User: The target is bacteriohemerythrin from Chloroflexota: MYTPKELLWRDEMTTGVVELDAQHKYLIDFFNDLGYSIKRKFDPVDISKVLKVMKYYAEWHFHQEEECMLRYHCPVAEKNIKAHAVFMDKFIEYQREYEQSGGSVDLAVRIHKELSDWIMNHIMVVDTELSLYAQ

The starting nanobody, numbered sequentially like the target, is: QVQLVESGGGLVQAGDSLRLSCAASGRTSSIRRLGWFRQAPGKERERVASINLLAGIIDYADSVKGRFTISRDNAKRTLYLQMNTLKPEDTAVYYCAAHVSLDTDYWGQGTQVTVSS

Folding the sequences together gives this model.
């Protein structure tokens, strides 16, 4: 059975934009806190609250990043906006499913894995393109 | 490394109040959650109250809502649990805990709270 795994910041994830790098580290901290709450079997209400705050933070962060990529004329800016929208739609769907399930542990584990895998790959592959343009 | 030291436990009567303190030292800037847990004899350790510093959320177990208040004094690096209207069912060893990451947490040695009828 899959258990939440700790996410680690790696220097290869650096965008070179100080504010965005700090925000990415904070997102990683959020996913690790979510994983901890699942591993320790916190009440579904507690986990739902964490998911809600994570959703608002991710939405805010994505907006900051999209503005930054447009400002620096990063070629992946439009791709990034589209990817963020797809992720946010999925996040909202998962949040609703979790609440409707009454706090299914199996669903919480899946949510953690899928969203954290996506965010780590997205940062590594897409967001780091900023390092070529943010000078 | 984080060190946690609880104090303030004791023997009290039902209906009384008690305030627990937890002094934190070491690398406290890495702490993401702070909380109080308790364990009665023969029972599993349960969460009593917690502060999620990342999300800005304070949560309480249903059994203590309205009676217990968790708070923090950052200048003193101290976590508090104000326990009002104590009941015999609150009898337990109370632990302070600090959670740094998914696999890393720190615990105090515990302080005994005994509530007599």
């Amino acid at each position: 059975m899959y258990t939440p795994k700790e996410l680690l910041w790696r220097d290869e994830m650096t965008t070179g934009v100080v504010e965005l790098d700090a925000q990415h580290k904070y997102l990683i901290d959020f996913f690790n806190d979510l994983g901890y709450s699942i591993k320790r079997k916190f009440d579904p209400v507690d986990i739902s609250k964490v998911l809600k705050v994570m959703k608002y933070y991710a939405e805010w962060h994505f907006h900051q990043e999209e503005e930054c990529m447009l400002r620096y004329h990063c070629p992946v800016a439009e791709k990034n906006i589209k990817a963020h929208a797809v992720f946010m739609d999925k996040f909202i769907e998962y949040q609703r499913e979790y609440e409707q399930s009454g706090g299914s542990v199996d669903l919480a584990v899946r949510i953690h894995k899928e969203l954290s895998d996506w965010i780590m790959n997205h940062i590594m592959v897409v967001d780091t393109e900023l390092s070529l343009y943010a000078q | 490394q984080v060190q946690l030291v609880e104090s303030g436990g004791g023997l009290v009567q039902a209906g009384d109040s008690l305030r627990l303190s937890c002094a934190a030292s070491g690398r406290t800037s890495s702490i993401r959650r702070l909380g109080w847990f308790r364990q009665a004899p023969g029972k599993e350790r349960e969460r009593v109250a917690s502060i999620n510093l990342l999300a800005g959320i304070i949560d309480y177990a249903d059994s203590v809502k309205g009676r217990f208040t968790i708070s923090r004094d950052n200048a003193k690096r101290t976590l508090y649990l104000q326990m009002n209207t104590l009941k015999p069912e609150d009898t337990a060893v109370y632990y302070c805990a600090a959670h740094v990451s998914l696999d890393t947490d720190y615990w105090g040695q515990g302080t005994q709270v005994t509530v007599s009828s």

Reply: All structures and binding effects here are computed, and would need experiments to confirm them.

User: In the binder, Asp59 pairs with target Lys49 but lies against Asp46, while Asp103 pairs with target Lys39 near Glu6. What about aspartate 59 to arginine with aspartate 103 to tyrosine?

Reply: Predicted binding is essentially unchanged, so the starting design remains the baseline. Arg59 pairs with target Asp43, and Tyr103 rests against target Thr3 and Lys39. Removing two repulsions and adding these contacts may just offset the lost salt bridges.

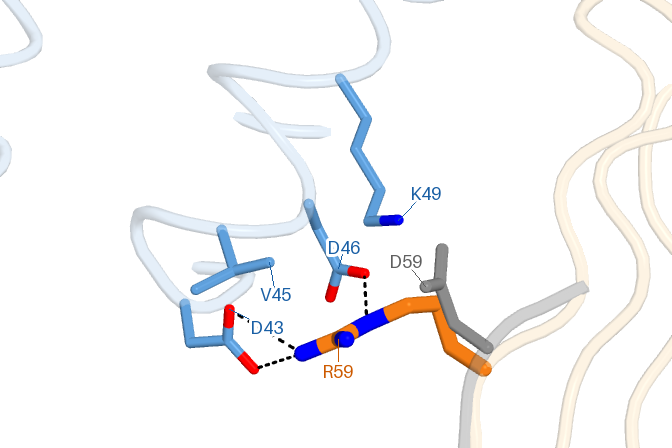
Aspartate 59 to arginine (old side chain gray, new orange), with target Asp43, Val45, Asp46 and Lys49 in blue. In every panel, a dashed line is a polar contact in that particular model; some don't hold up in repeat predictions, and the text doesn't count them.

User: Binder Ser101 hydrogen-bonds to target Glu6. What does serine 101 to aspartate do?

Reply: The modelled interaction stays about the same, as does the baseline. Asp101 trades the bond for a like charge near target Glu6, which small gains elsewhere may balance.

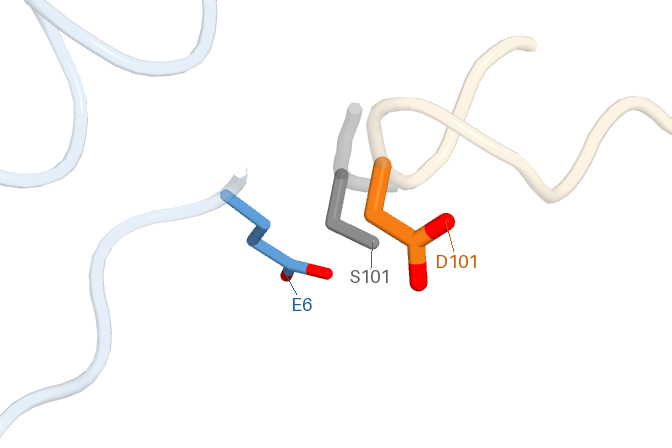
Serine 101 to aspartate, with target Glu6.

User: And histidine 99 to asparagine, where the binder leans on target Tyr36?

Reply: A predicted gain, making this mutant the baseline. Asn99 still touches target Tyr36, while binder Leu102 gains a backbone hydrogen bond with target Glu6. The smaller side chain may let the CDR3 loop settle better.

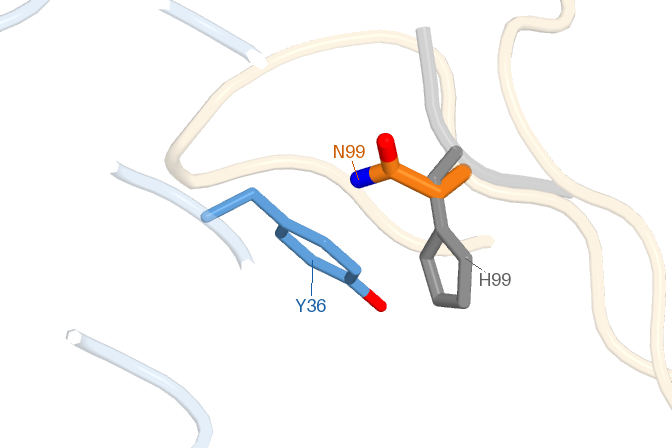
Histidine 99 to asparagine, with target Tyr36.

User: Binder Arg33 pairs with target Asp33 and Asp46, and binder Asp105 with target Arg40. How about arginine 33 to aspartate plus aspartate 105 to glutamate?

Reply: Predicted affinity increases, and both replacements join the baseline. The pose shifts: binder Asp33 now pairs with target Arg40, and the longer Glu105 reaches both target Lys39 and Arg40. Two acids plausibly suit this basic patch, though their contributions cannot be separated.

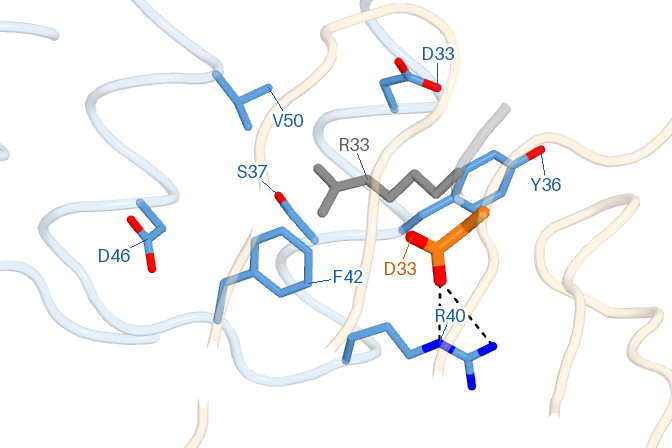
Arginine 33 to aspartate, with target Asp33, Tyr36, Arg40, Phe42 and Asp46.

User: Binder Asp59 now touches target Phe42 and Asp46 and bonds to the Asp43 backbone; binder Ser101 grazes target Glu6, Tyr36 and Lys39. What follows from aspartate 59 to asparagine and serine 101 to glycine?

Reply: A large predicted loss, so the baseline stands. Asn59 keeps only its contact with target Asp46, and binder Asp33 loses target Arg40. Glycine may also loosen the loop, but either replacement could be responsible.

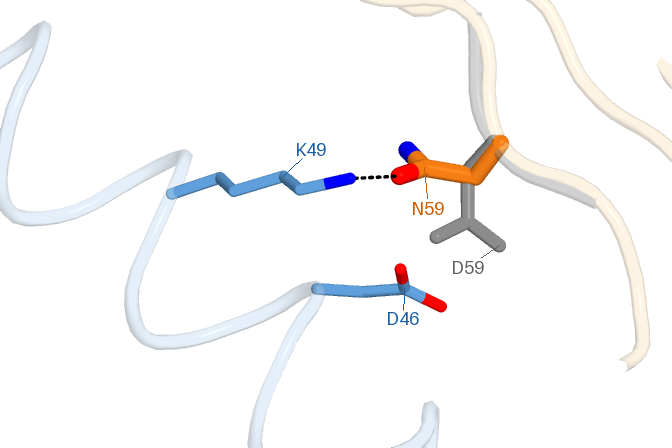
Aspartate 59 to asparagine, with target Asp46 and Lys49 and the old binder laid onto the new pose.

User: Binder Asn52 sits against target Asp33 and Phe42, and binder Val100 brushes target Tyr36. What about asparagine 52 to aspartate with valine 100 to isoleucine?

Reply: The mutant is predicted to bind much more weakly and is dropped. Ile100 gains a backbone hydrogen bond with target Tyr36, but Asp52 puts a negative charge against target Asp33. That repulsion is the likelier cause.

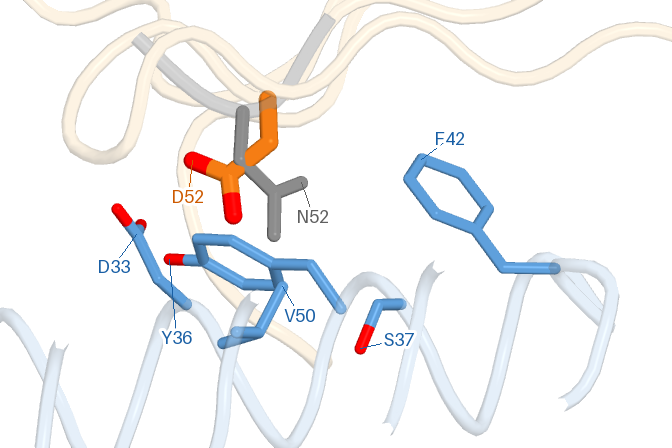
Asparagine 52 to aspartate, with target Asp33, Tyr36, Ser37, Phe42 and Val50.

User: Binder Arg32 pairs with target Asp29, while binder Leu102 nestles among target Pro4, Lys5, Glu6, Gly35 and Tyr36. Suppose we take arginine 32 to tyrosine and leucine 102 to tyrosine?

Reply: Predicted binding is sharply reduced, leaving the baseline in place. No reliable pose emerges, so new contacts are unknown. Losing the salt bridge or burying a hydroxyl at binder position 102 might be costly.

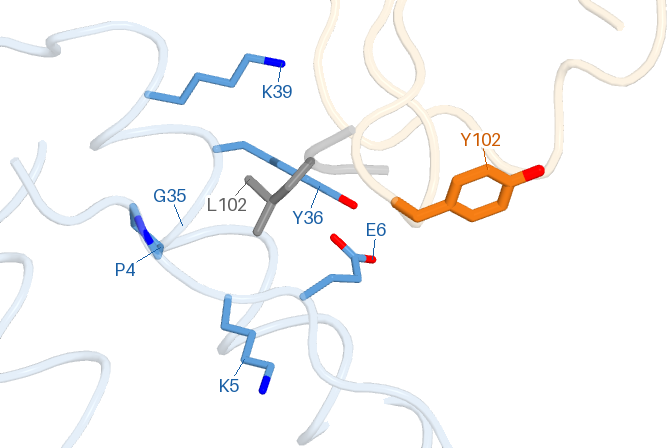
Leucine 102 to tyrosine, laid onto the earlier design's pose, with target Pro4, Lys5, Glu6, Gly35, Tyr36 and Lys39.

User: What about aspartate 59 to glycine, beside target Phe42 and Asp46, with leucine 102 to alanine at that same site between target Pro4 and Tyr36?

Reply: The modelled interaction gets far weaker, and neither is kept. The binder has no dependable placement, perhaps because both shortened residues give up contact surface.

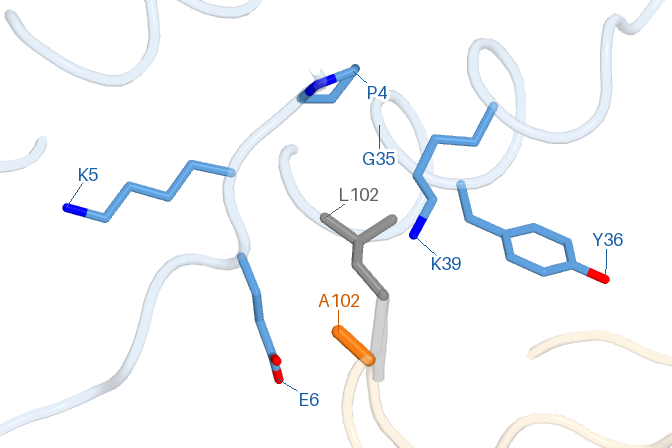
Leucine 102 to alanine, with target Pro4, Lys5, Glu6, Gly35, Tyr36 and Lys39.

User: Binder Leu54 covers target Tyr26, Asp29 and Phe30, and binder Ala98 just reaches target Arg40. How do leucine 54 to aspartate and alanine 98 to tyrosine fare?

Reply: Predicted affinity decreases steeply, so the baseline holds. The pose is uncertain, but an acid seems ill suited to an aromatic patch edged by aspartates, and Tyr98 may crowd the binder's loop.

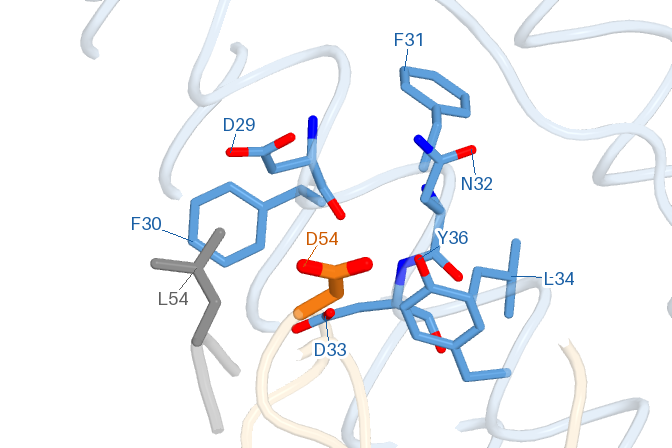
Leucine 54 to aspartate, laid onto the earlier design's pose, with target Asp29, Phe30, Asn32, Asp33 and Tyr36.

User: Binder Ser50 touches target Phe42. What if serine 50 to aspartate accompanies leucine 54 to alanine, over target Tyr26 and Phe30?

Reply: This brings a large predicted loss and is discarded. With no trustworthy pose, the reason is a guess: alanine may leave the aromatic patch uncovered, and Asp50 would put charge against a nonpolar ring.

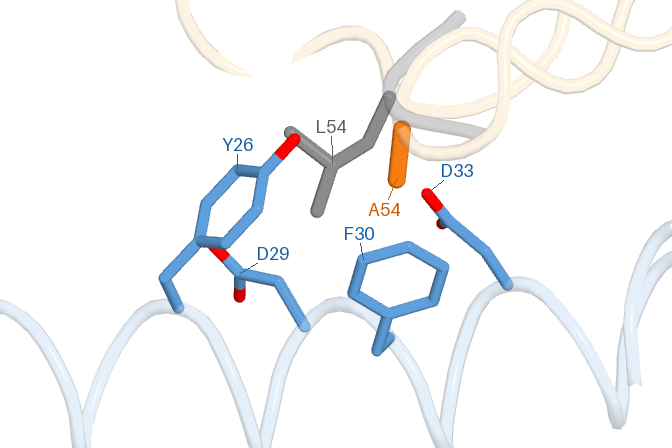
Leucine 54 to alanine, with target Tyr26, Asp29, Phe30 and Asp33.

User: And serine 50 to histidine, again by target Phe42, with glutamate 105 to serine, where the binder pairs with target Lys39 and Arg40?

Reply: Predicted binding is greatly reduced, and the baseline stays. No convincing complex forms in the model. Serine cannot make those salt bridges, and histidine may be too bulky.

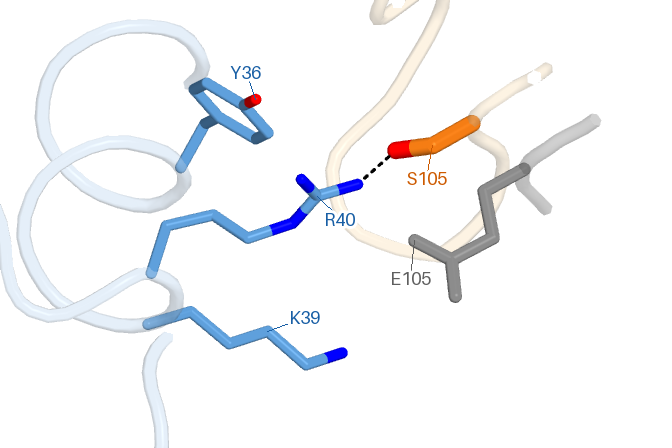
Glutamate 105 to serine, with target Tyr36, Lys39 and Arg40.

User: Binder Ile57 lies against target Asp46, Lys49 and Val50, and binder Asn52 against target Asp33 and Phe42. What about asparagine 52 to arginine with isoleucine 57 to phenylalanine?

Reply: The modelled interaction gets much weaker, so both are set aside. The pose is unresolved. Arginine could complement target Asp33, but these larger side chains may not fit.

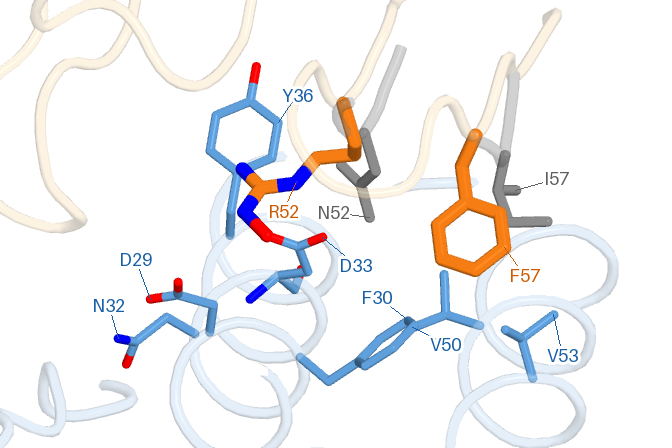
Asparagine 52 to arginine and isoleucine 57 to phenylalanine, with target Asp29, Phe30, Asp33, Tyr36, Val50 and Val53.

User: Binder Ser30 and Leu34 make no steady target contact. What happens with serine 30 to arginine and leucine 34 to methionine?

Reply: Predicted binding is improved, and this becomes the baseline. Arg30 still has no lasting partner, Met34 only grazes target Tyr36, and binder Asp33 loses its salt bridge to target Arg40. The contacts do not explain the gain.

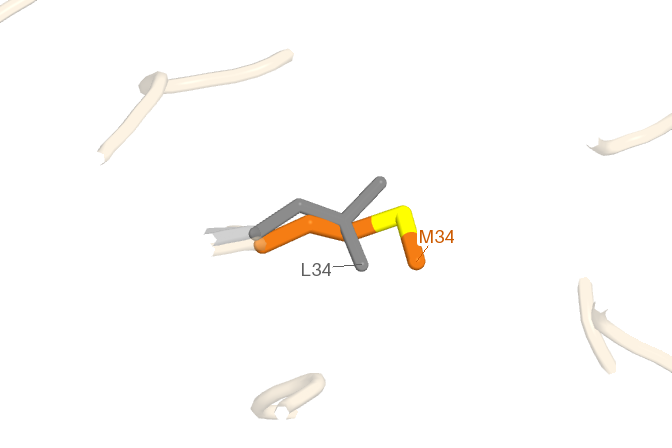
Leucine 34 to methionine, with no target residue close enough to draw.

User: Binder Leu54 still covers target Tyr26, Asp29 and Phe30, and Leu102 sits between target Pro4 and Tyr36. How about leucine 54 to isoleucine with leucine 102 to phenylalanine?

Reply: The mutant is predicted to bind more tightly and takes over as the baseline. Ile54 adds contact with target Asp33, Phe102 extends its packing to target Asn32 and Lys39, and binder Asp33 regains target Arg40. Either replacement may fill its site better while staying nonpolar. Phenylalanine lacks the hydroxyl of the earlier Tyr102, though that mutant also lost binder Arg32.

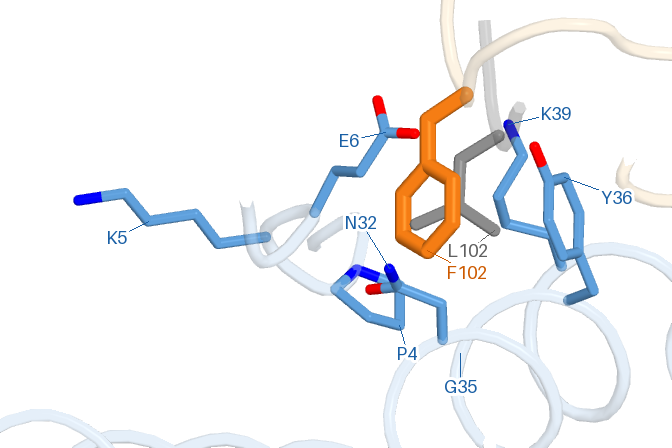
Leucine 102 to phenylalanine, with target Pro4, Lys5, Glu6, Asn32, Gly35, Tyr36 and Lys39.

User: Binder Ala55 touches target Phe30 and makes a backbone hydrogen bond with target Asp33; binder Val100 skims target Glu6 and Tyr36. What about alanine 55 to histidine and valine 100 to tyrosine?

Reply: Predicted affinity decreases markedly, and the baseline is retained. No credible pose appears, possibly because one or both rings lack room.

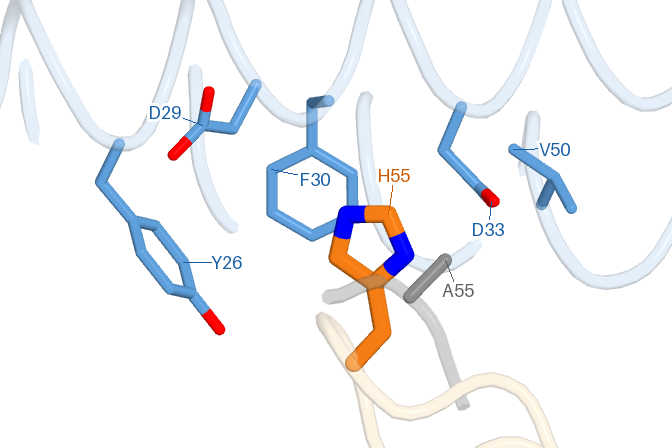
Alanine 55 to histidine, with target Tyr26, Asp29, Phe30, Asp33 and Val50.

User: Which design is best overall?

Reply: The current baseline, predicted to bind far more tightly than the start. It carries Arg30, Asp33, Met34, Ile54, Asn99, Phe102 and Glu105: QVQLVESGGGLVQAGDSLRLSCAASGRTSRIRDMGWFRQAPGKERERVASINLIAGIIDYADSVKGRFTISRDNAKRTLYLQMNTLKPEDTAVYYCAANVSFDTEYWGQGTQVTVSS

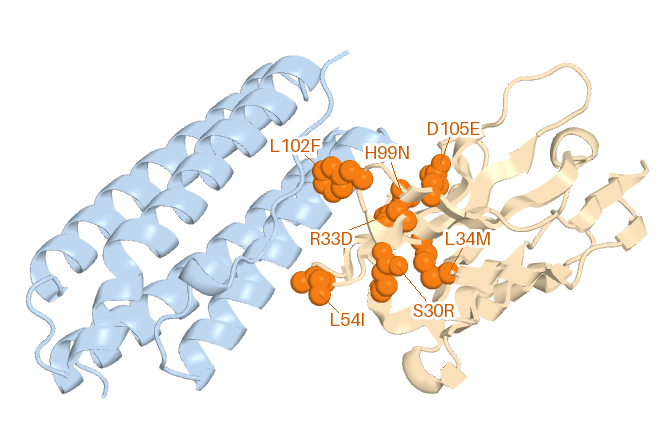
The whole final complex, target pale blue and binder pale orange, with side chains that differ from the start as orange spheres.

User: So what does this target want from a binder?

Reply: The predictions favor two hydrophobic anchors: a branched aliphatic side chain at binder position 54, over target Tyr26 and Phe30, and a large nonpolar one at 102, between target Pro4 and Tyr36. They favor acids at binder 33 and 105 facing target Arg40, and asparagine at 99 against target Tyr36. Around target Phe42 and Phe30, compact uncharged residues at binder 50, 52 and 55 appear to fit, with isoleucine at 57 against target Val50.

They disfavor shrinking the anchors, putting acids at binder 50, 52 or 54, removing the acid at 105, and adding bulk to the compact positions. Most of this evidence comes from paired replacements, so each single-position preference remains an inference.